# Swapping side chains on a minibinder for an invasin domain protein

Our target was the invasin domain 3-containing protein from *Escherichia albertii*.

Target sequence: MSLNSAITLDRTEYAAGEPITVTVTLRDAQGNAVPDGAALLSGSSVTVEGADGPSGSWTGTDGTYTATWRAQTAGDDYHAALKLAGWSENKWSDTYIIRASEPVSQ

Starting minibinder: SEEEEEREDAEALVRVAERALRRPGVSEGYLEFLFELADEMLRQVRGNPYLYSYVYRAFQALREEIEERRRRAA

In silico complex, binder last:
């Protein structure tokens, strides 16, 4: 497991239907950027609770990689998780919320 | 499926390892990062002989390169 790697999101609150930009930093045990990480991330390494995606490929070349999900299911206490194949534990994002985008019917 | 995801993860790791081993300036830290992933992947795929042998080749190549670099530095 890499102690220096992380997963972050661009916001802490989303409406359903909005894009979620996910950023992963991959670092080796000496803290150096892991190149070619888009290829390592292309499998099932990242989950984003309440969201659908990724809607495209990971981009980036030098330890910082981004991809986009779409917020879908309203809820709170959500996290994104990063676990490369071979890691024993997840890395977790900060908590975020997805709120419903439609008005409440009367 | 979980089986399809496991295969994709294993194949991606092997491709990345092969590219790293061909790169002349690749750091030992990066090779060690990949070696640790390959080591754990072997345990995850041990029930699939095809994937196991595929990952094992990358695991061995990474280990041999790391050992060769350490021998030169000694």
């Amino acid at each position: 497991m890499s102690l220096n790697s992380a997963i972050t999101l661009d916001r802490t609150e989303y409406a359903a239907g909005e894009p979620i930009t996910v950023t992963v930093t991959l670092r080796d045990a000496q803290g150096n950027a892991v190149p070619d990480g888009a290829a390592l991330l292309s499998g099932s390494s990242v989950t984003v609770e309440g969201a659908d995606g990724p809607s495209g490929s990971w981009t980036g070349t030098d330890g910082t990689y981004t991809a986009t999900w779409r917020a879908q299911t309203a809820g709170d206490d959500y996290h994104a998780a990063l676990k490369l194949a071979g890691w024993s534990e997840n890395k977790w994002s900060d908590t975020y919320i997805i709120r419903a985008s439609e008005p409440v019917s009367q | 499926s979980e089986e399809e995801e496991e295969r994709e993860d294993a194949e991606a790791l092997v491709r990345v390892a092969e590219r790293a081993l061909r790169r002349p300036g690749v750091s030992e830290g990066y090779l060690e990062f990949l070696f640790e992933l390959a080591d754990e992947m072997l345990r995850q795929v041990r029930g699939n002989p095809y994937l196991y042998s595929y990952v094992y080749r990358a695991f061995q190549a990474l280990r041999e390169e790391i050992e060769e670099r350490r021998r030169r530095a000694a």

Every structure and binding change here was predicted by computer, and none was measured.

## The binder's loop and second helix

We began with S27P, at a loop serine that had no lasting contact with the target. If proline went in, binding was predicted to stay about the same. It found no steady partner either, which probably explained the indifference. The starting sequence remained our working design.

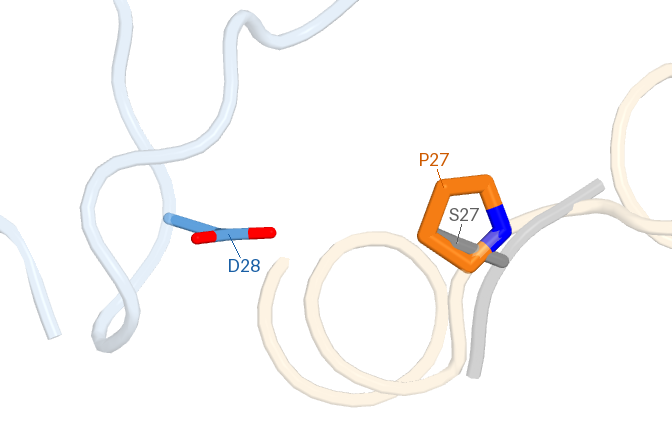
S27P near target Asp28, with the old side chain in gray, the new one in orange and the target in blue. Each close-up shows one of several predicted models, with close polar atoms joined by dashes; some don't hold up in repeat predictions, and the text doesn't count them.

The next candidate was Y30L/A58V. Tyr30, on helix 2, lay against target Val34 and Pro35 and hydrogen-bonded to the Pro35 backbone, while Ala58, on helix 3, had no steady contact. The pair probably left the binder holding on more tightly, by prediction, and was carried forward. The binder shifted, setting Leu30 against target Asp36 and Leu40 and giving its Asp9 a salt bridge to target Lys83. Val58 stayed out of contact. Better seating may have outweighed the lost hydrogen bond, though neither swap was tested alone.

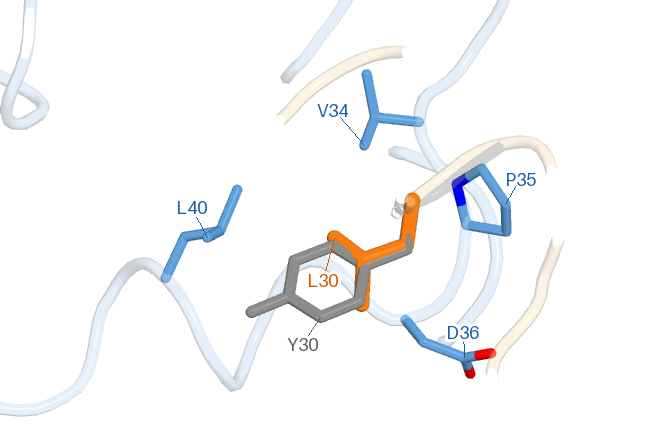
Y30L with target Val34, Pro35, Asp36 and Leu40, the old binder laid onto the new pose.

E40D shortened a helix 2 glutamate that rested on target Met1 and Gly86. The prediction was that this might make the binder less potent, so glutamate stayed. Aspartate only grazed those residues. Since the charge was unchanged, the likely problem was reach.

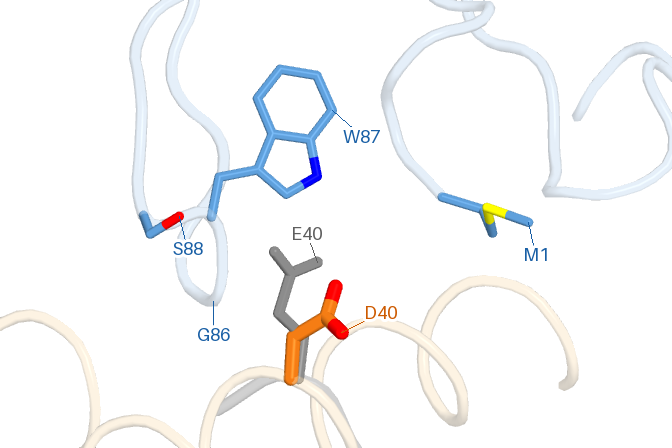
E40D beside target Met1, Gly86, Trp87 and Ser88.

## The first helix and its neighbour

A12T changed a helix 1 alanine with no regular partner on the target. If threonine took its place, binding was expected to improve, and it joined the working design. Thr12 made no steady contact itself, but binder Val16 and Leu37 now met target Leu40, while binder Leu30 lost it. Any benefit seemed indirect.

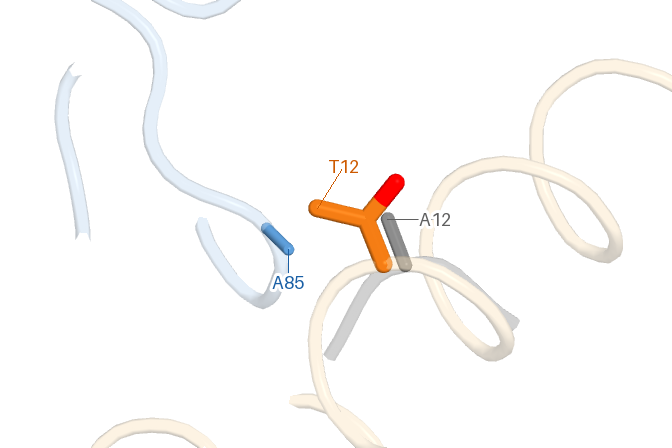
A12T near target Ala85.

Then came V16I/M41L. Val16, on helix 1, touched target Leu40, and Met41, on helix 2, touched target Ala85 and Gly86. Tighter binding was the probable result in the model, and both swaps were kept. Ile16 still met target Leu40, and Leu41 retained only Gly86. Isoleucine's extra bulk or leucine's lower flexibility may have helped, but the contacts did not explain the gain.

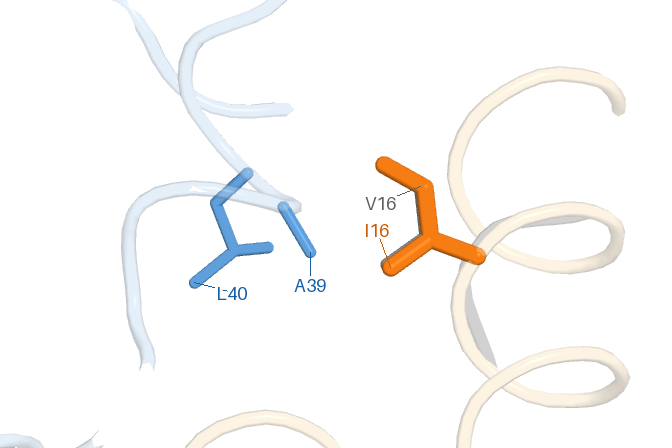
V16I beside target Ala39 and Leu40.

E32A removed a helix 2 charge that had no stable contact with the target. The calculation suggested an equally potent binder, and the working design stood. Alanine was just as disengaged, so this position apparently contributed little.

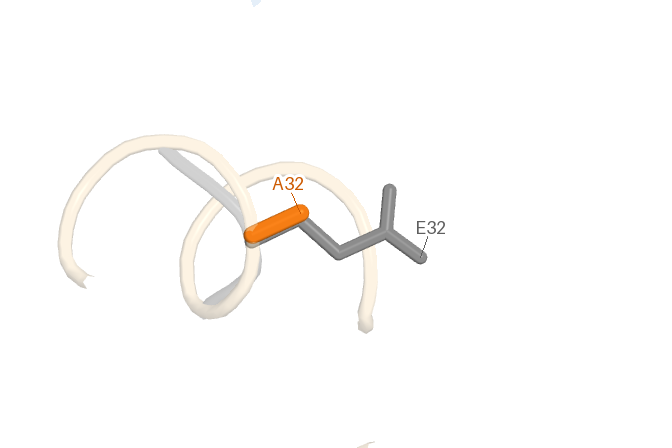
E32A, with no target residue close enough to draw.

## The helical face opposite the target's loops

L37M/L41Q replaced two helix 2 leucines, Leu37 against target Leu84 and Leu41 against target Gly86. If both were swapped, binding was predicted to weaken sharply, so the leucines stayed. Met37 touched target Leu84 and Ala85, and Gln41 hydrogen-bonded to the Gly86 backbone. Those additions may not have repaid the cost of confining a flexible methionine or taking a polar amide out of water.

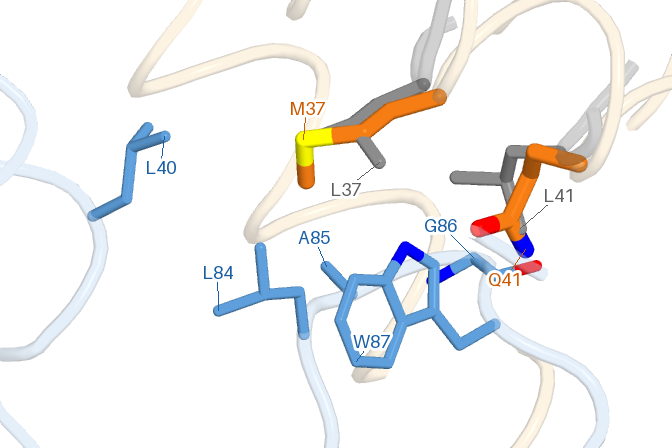
L37M/L41Q among target Leu40, Leu84, Ala85, Gly86 and Trp87.

R19A trimmed a helix 1 arginine that had formed a salt bridge with target Asp36 at the start, but by now had no steady partner. It probably left the modelled binding just as tight, and was not adopted. Alanine made no contact either, and presumably there was little left to lose.

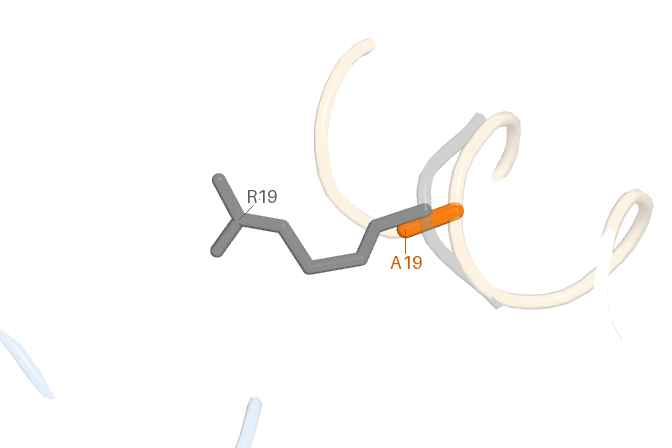
R19A, with no target residue near enough to show.

L37Q changed only the binder's Leu37, the neighbour of target Leu84. By prediction, this could render the binder far less potent, and it was set aside. Gln37 still touched Leu84 and added a hydrogen bond to the target's Ala85 backbone, while binder Glu36 lost target Asp28 and Ala29. The likely lesson was that a hydrogen bond could not replace leucine's nonpolar packing here.

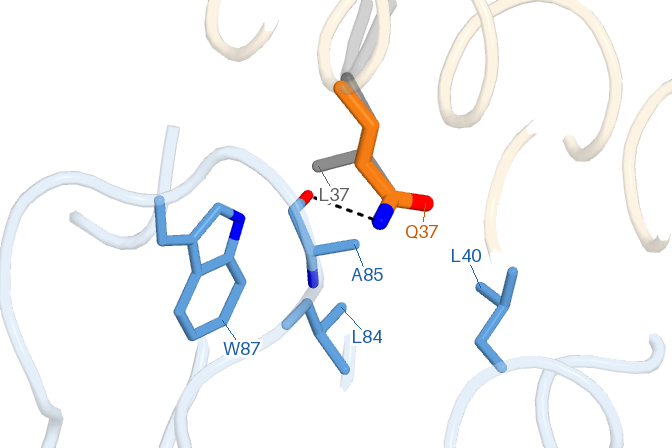
L37Q with target Leu40, Leu84, Ala85 and Trp87.

D9Y/L13F took us to helix 1, where Asp9 paired with target Lys83 and touched Ala85, which binder Leu13 only brushed. If both aromatics were introduced, binding was expected to weaken greatly, and neither was kept. The binder moved, with Tyr9 against target Leu40 and Phe13 skimming it. Losing the Lys83 salt bridge, accommodating two rings, or both could have been responsible.

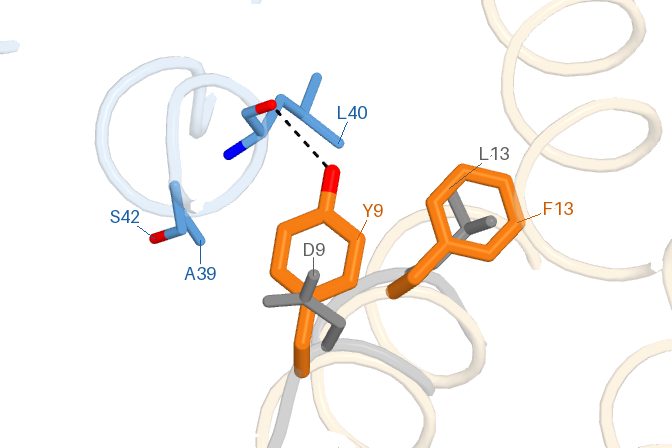
D9Y/L13F with target Ala39, Leu40 and Ser42, the old binder laid onto the new pose.

E36I/L37P altered adjacent helix 2 residues. Glu36 touched target Asp28 and Ala29, hydrogen-bonding to the latter's backbone, and Leu37 leaned on target Leu84. Probably, the model indicated, this left the binder holding far less tightly, and we moved on without it. No reliable binding arrangement emerged. Proline, lacking a backbone amide hydrogen, may have disrupted the helix, though its effect could not be separated from isoleucine's.

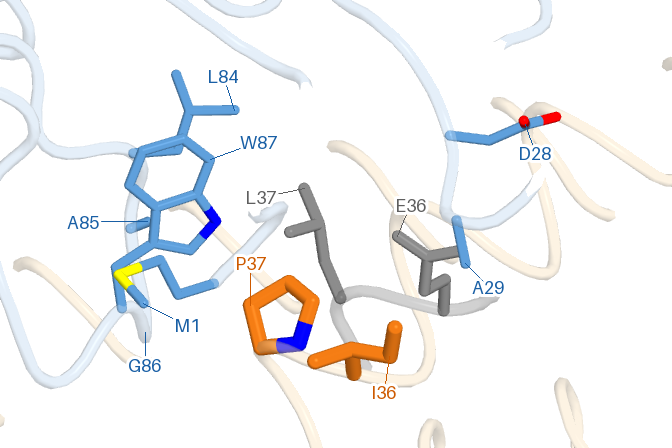
E36I/L37P near target Asp28, Ala29, Leu84 and Trp87.

L37A put a methyl group where the binder's leucine had met target Leu84. The prediction pointed to a much less potent binder, so leucine remained. The binder could not be placed on the target with confidence. Because alanine suits helices, missing nonpolar bulk was a likelier cause than a broken helix.

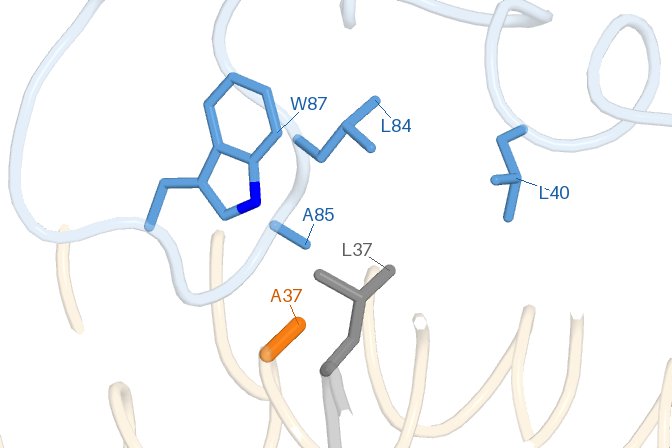
L37A with target Leu40, Leu84, Ala85 and Trp87.

## Around target Asp36 and Gly86

D9P/L30F involved binder Asp9, which engaged target Lys83 and Ala85, and binder Leu30, which rested on target Asp36. If these swaps were made, binding was predicted to weaken, and the working design stood. Pro9 kept Ala85 but lost the salt bridge, while Phe30 spread across target Asp36, Gly37 and Leu40. The lost charge or proline's strain on helix 1 may have mattered, but the ring was never tested alone.

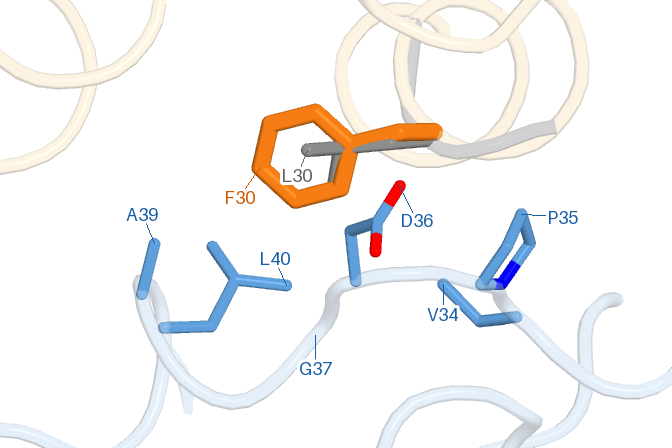
L30F beside target Pro35, Asp36, Gly37 and Leu40.

L37F/L41T returned to the binder leucines facing target Leu84 and Gly86. It probably left the computed binding far looser, and was dropped. With no trustworthy placement, there were no contacts to read. The ring may have fitted poorly, or the short, branched threonine may have suited the helix less well.

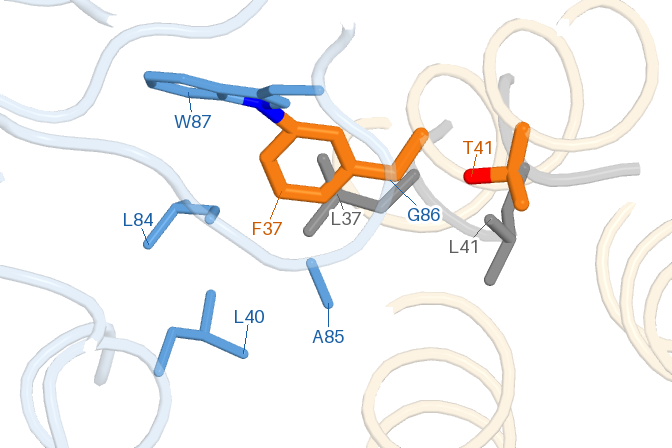
L37F/L41T among target Leu40, Leu84, Ala85, Gly86 and Trp87.

In S27P/F33Y, the loop's Ser27 by now touched target Pro35, and Phe33, on helix 2, sat among target Asp28, Val34, Leu40 and Leu84. The model suggested that the pair might make the binder more potent, and both were carried forward. Tyr33 kept those neighbours and added hydrogen bonds to target Trp87 and the Met1 backbone, while Pro27 met target Pro35 and Asp36. The hydroxyl was a tempting explanation, since S27P alone had changed little, but that was before the binder shifted.

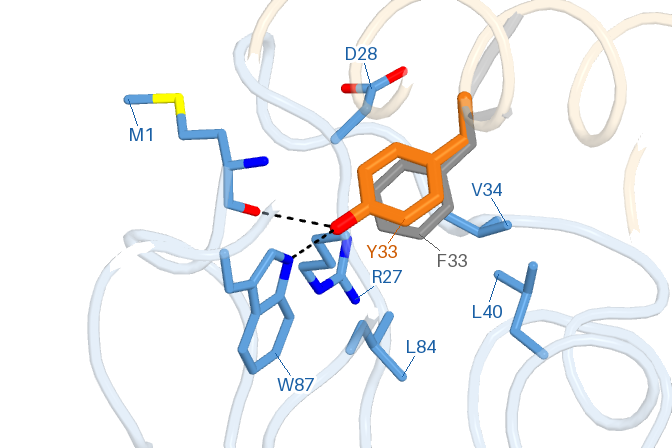
F33Y among target Met1, Asp28, Val34, Leu40, Leu84 and Trp87.

L41E placed a charge where binder Leu41 lay against target Gly86. If glutamate went in, binding was expected to weaken severely, so leucine was retained. Glu41 scarcely reached target Ala85 and Gly86, and binder Asp9 lost its contact with Ala85. A carboxylate probably gained nothing there to offset shedding water.

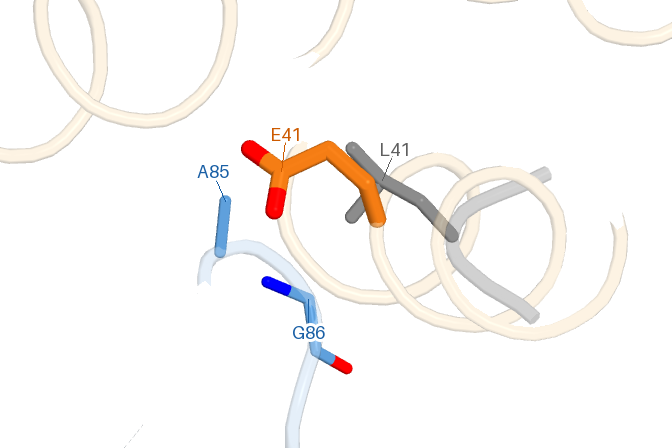
L41E beside target Ala85 and Gly86.

## The whole interface

The best design carried A12T/V16I/S27P/Y30L/F33Y/M41L/A58V. It was predicted to bind far better than the start, with a confidently modelled interface.

Final sequence: SEEEEEREDAETLVRIAERALRRPGVPEGLLEYLFELADELLRQVRGNPYLYSYVYRVFQALREEIEERRRRAA

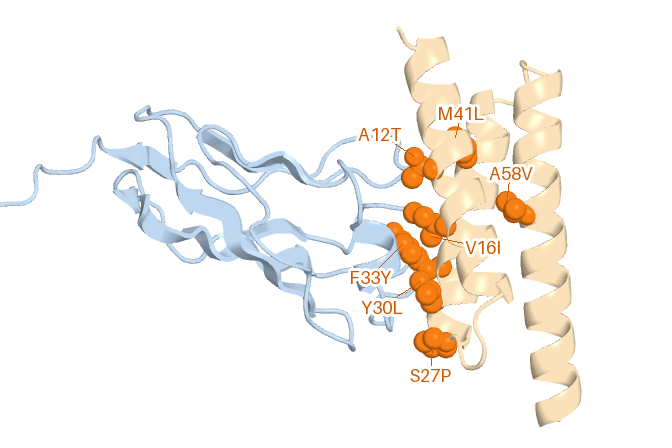
The final complex, with the target in pale blue, the binder in pale orange and side chains that differ from the start as orange spheres.

So what did this target want? The predictions favored a nonpolar centre, with binder Ile16, Leu30 and Leu34 gathered around target Leu40. Binder Tyr33 joined them, offering both a ring for packing and a hydroxyl for hydrogen bonds, while Pro27 lay against target Pro35 and Asp36.

They also favored leucine at binder positions 37 and 41. Every candidate replacing Leu37 fared far worse, although only glutamine and alanine were tried alone. Its contact with target Leu84 was gone in the final model, so it may also have supported the binder's own packing.

Around that centre, the favored design used polar side chains with enough reach. Binder Asp9 and Arg23 formed salt bridges with target Lys83 and Asp36, respectively. Binder Glu36, Glu40 and Gln44 hydrogen-bonded to the target backbone at Ala29, Met1 and Gly86, and the small Thr12 rested on target Ala85.

The predictions argued against shortening binder Glu40, putting a negative charge at position 41, or making position 37 small or polar. Paired swaps that removed Asp9 or put proline in a helix also lost ground. New hydrogen bonds accompanied a predicted gain where the nonpolar packing was preserved, but did not rescue candidates that gave up a central leucine.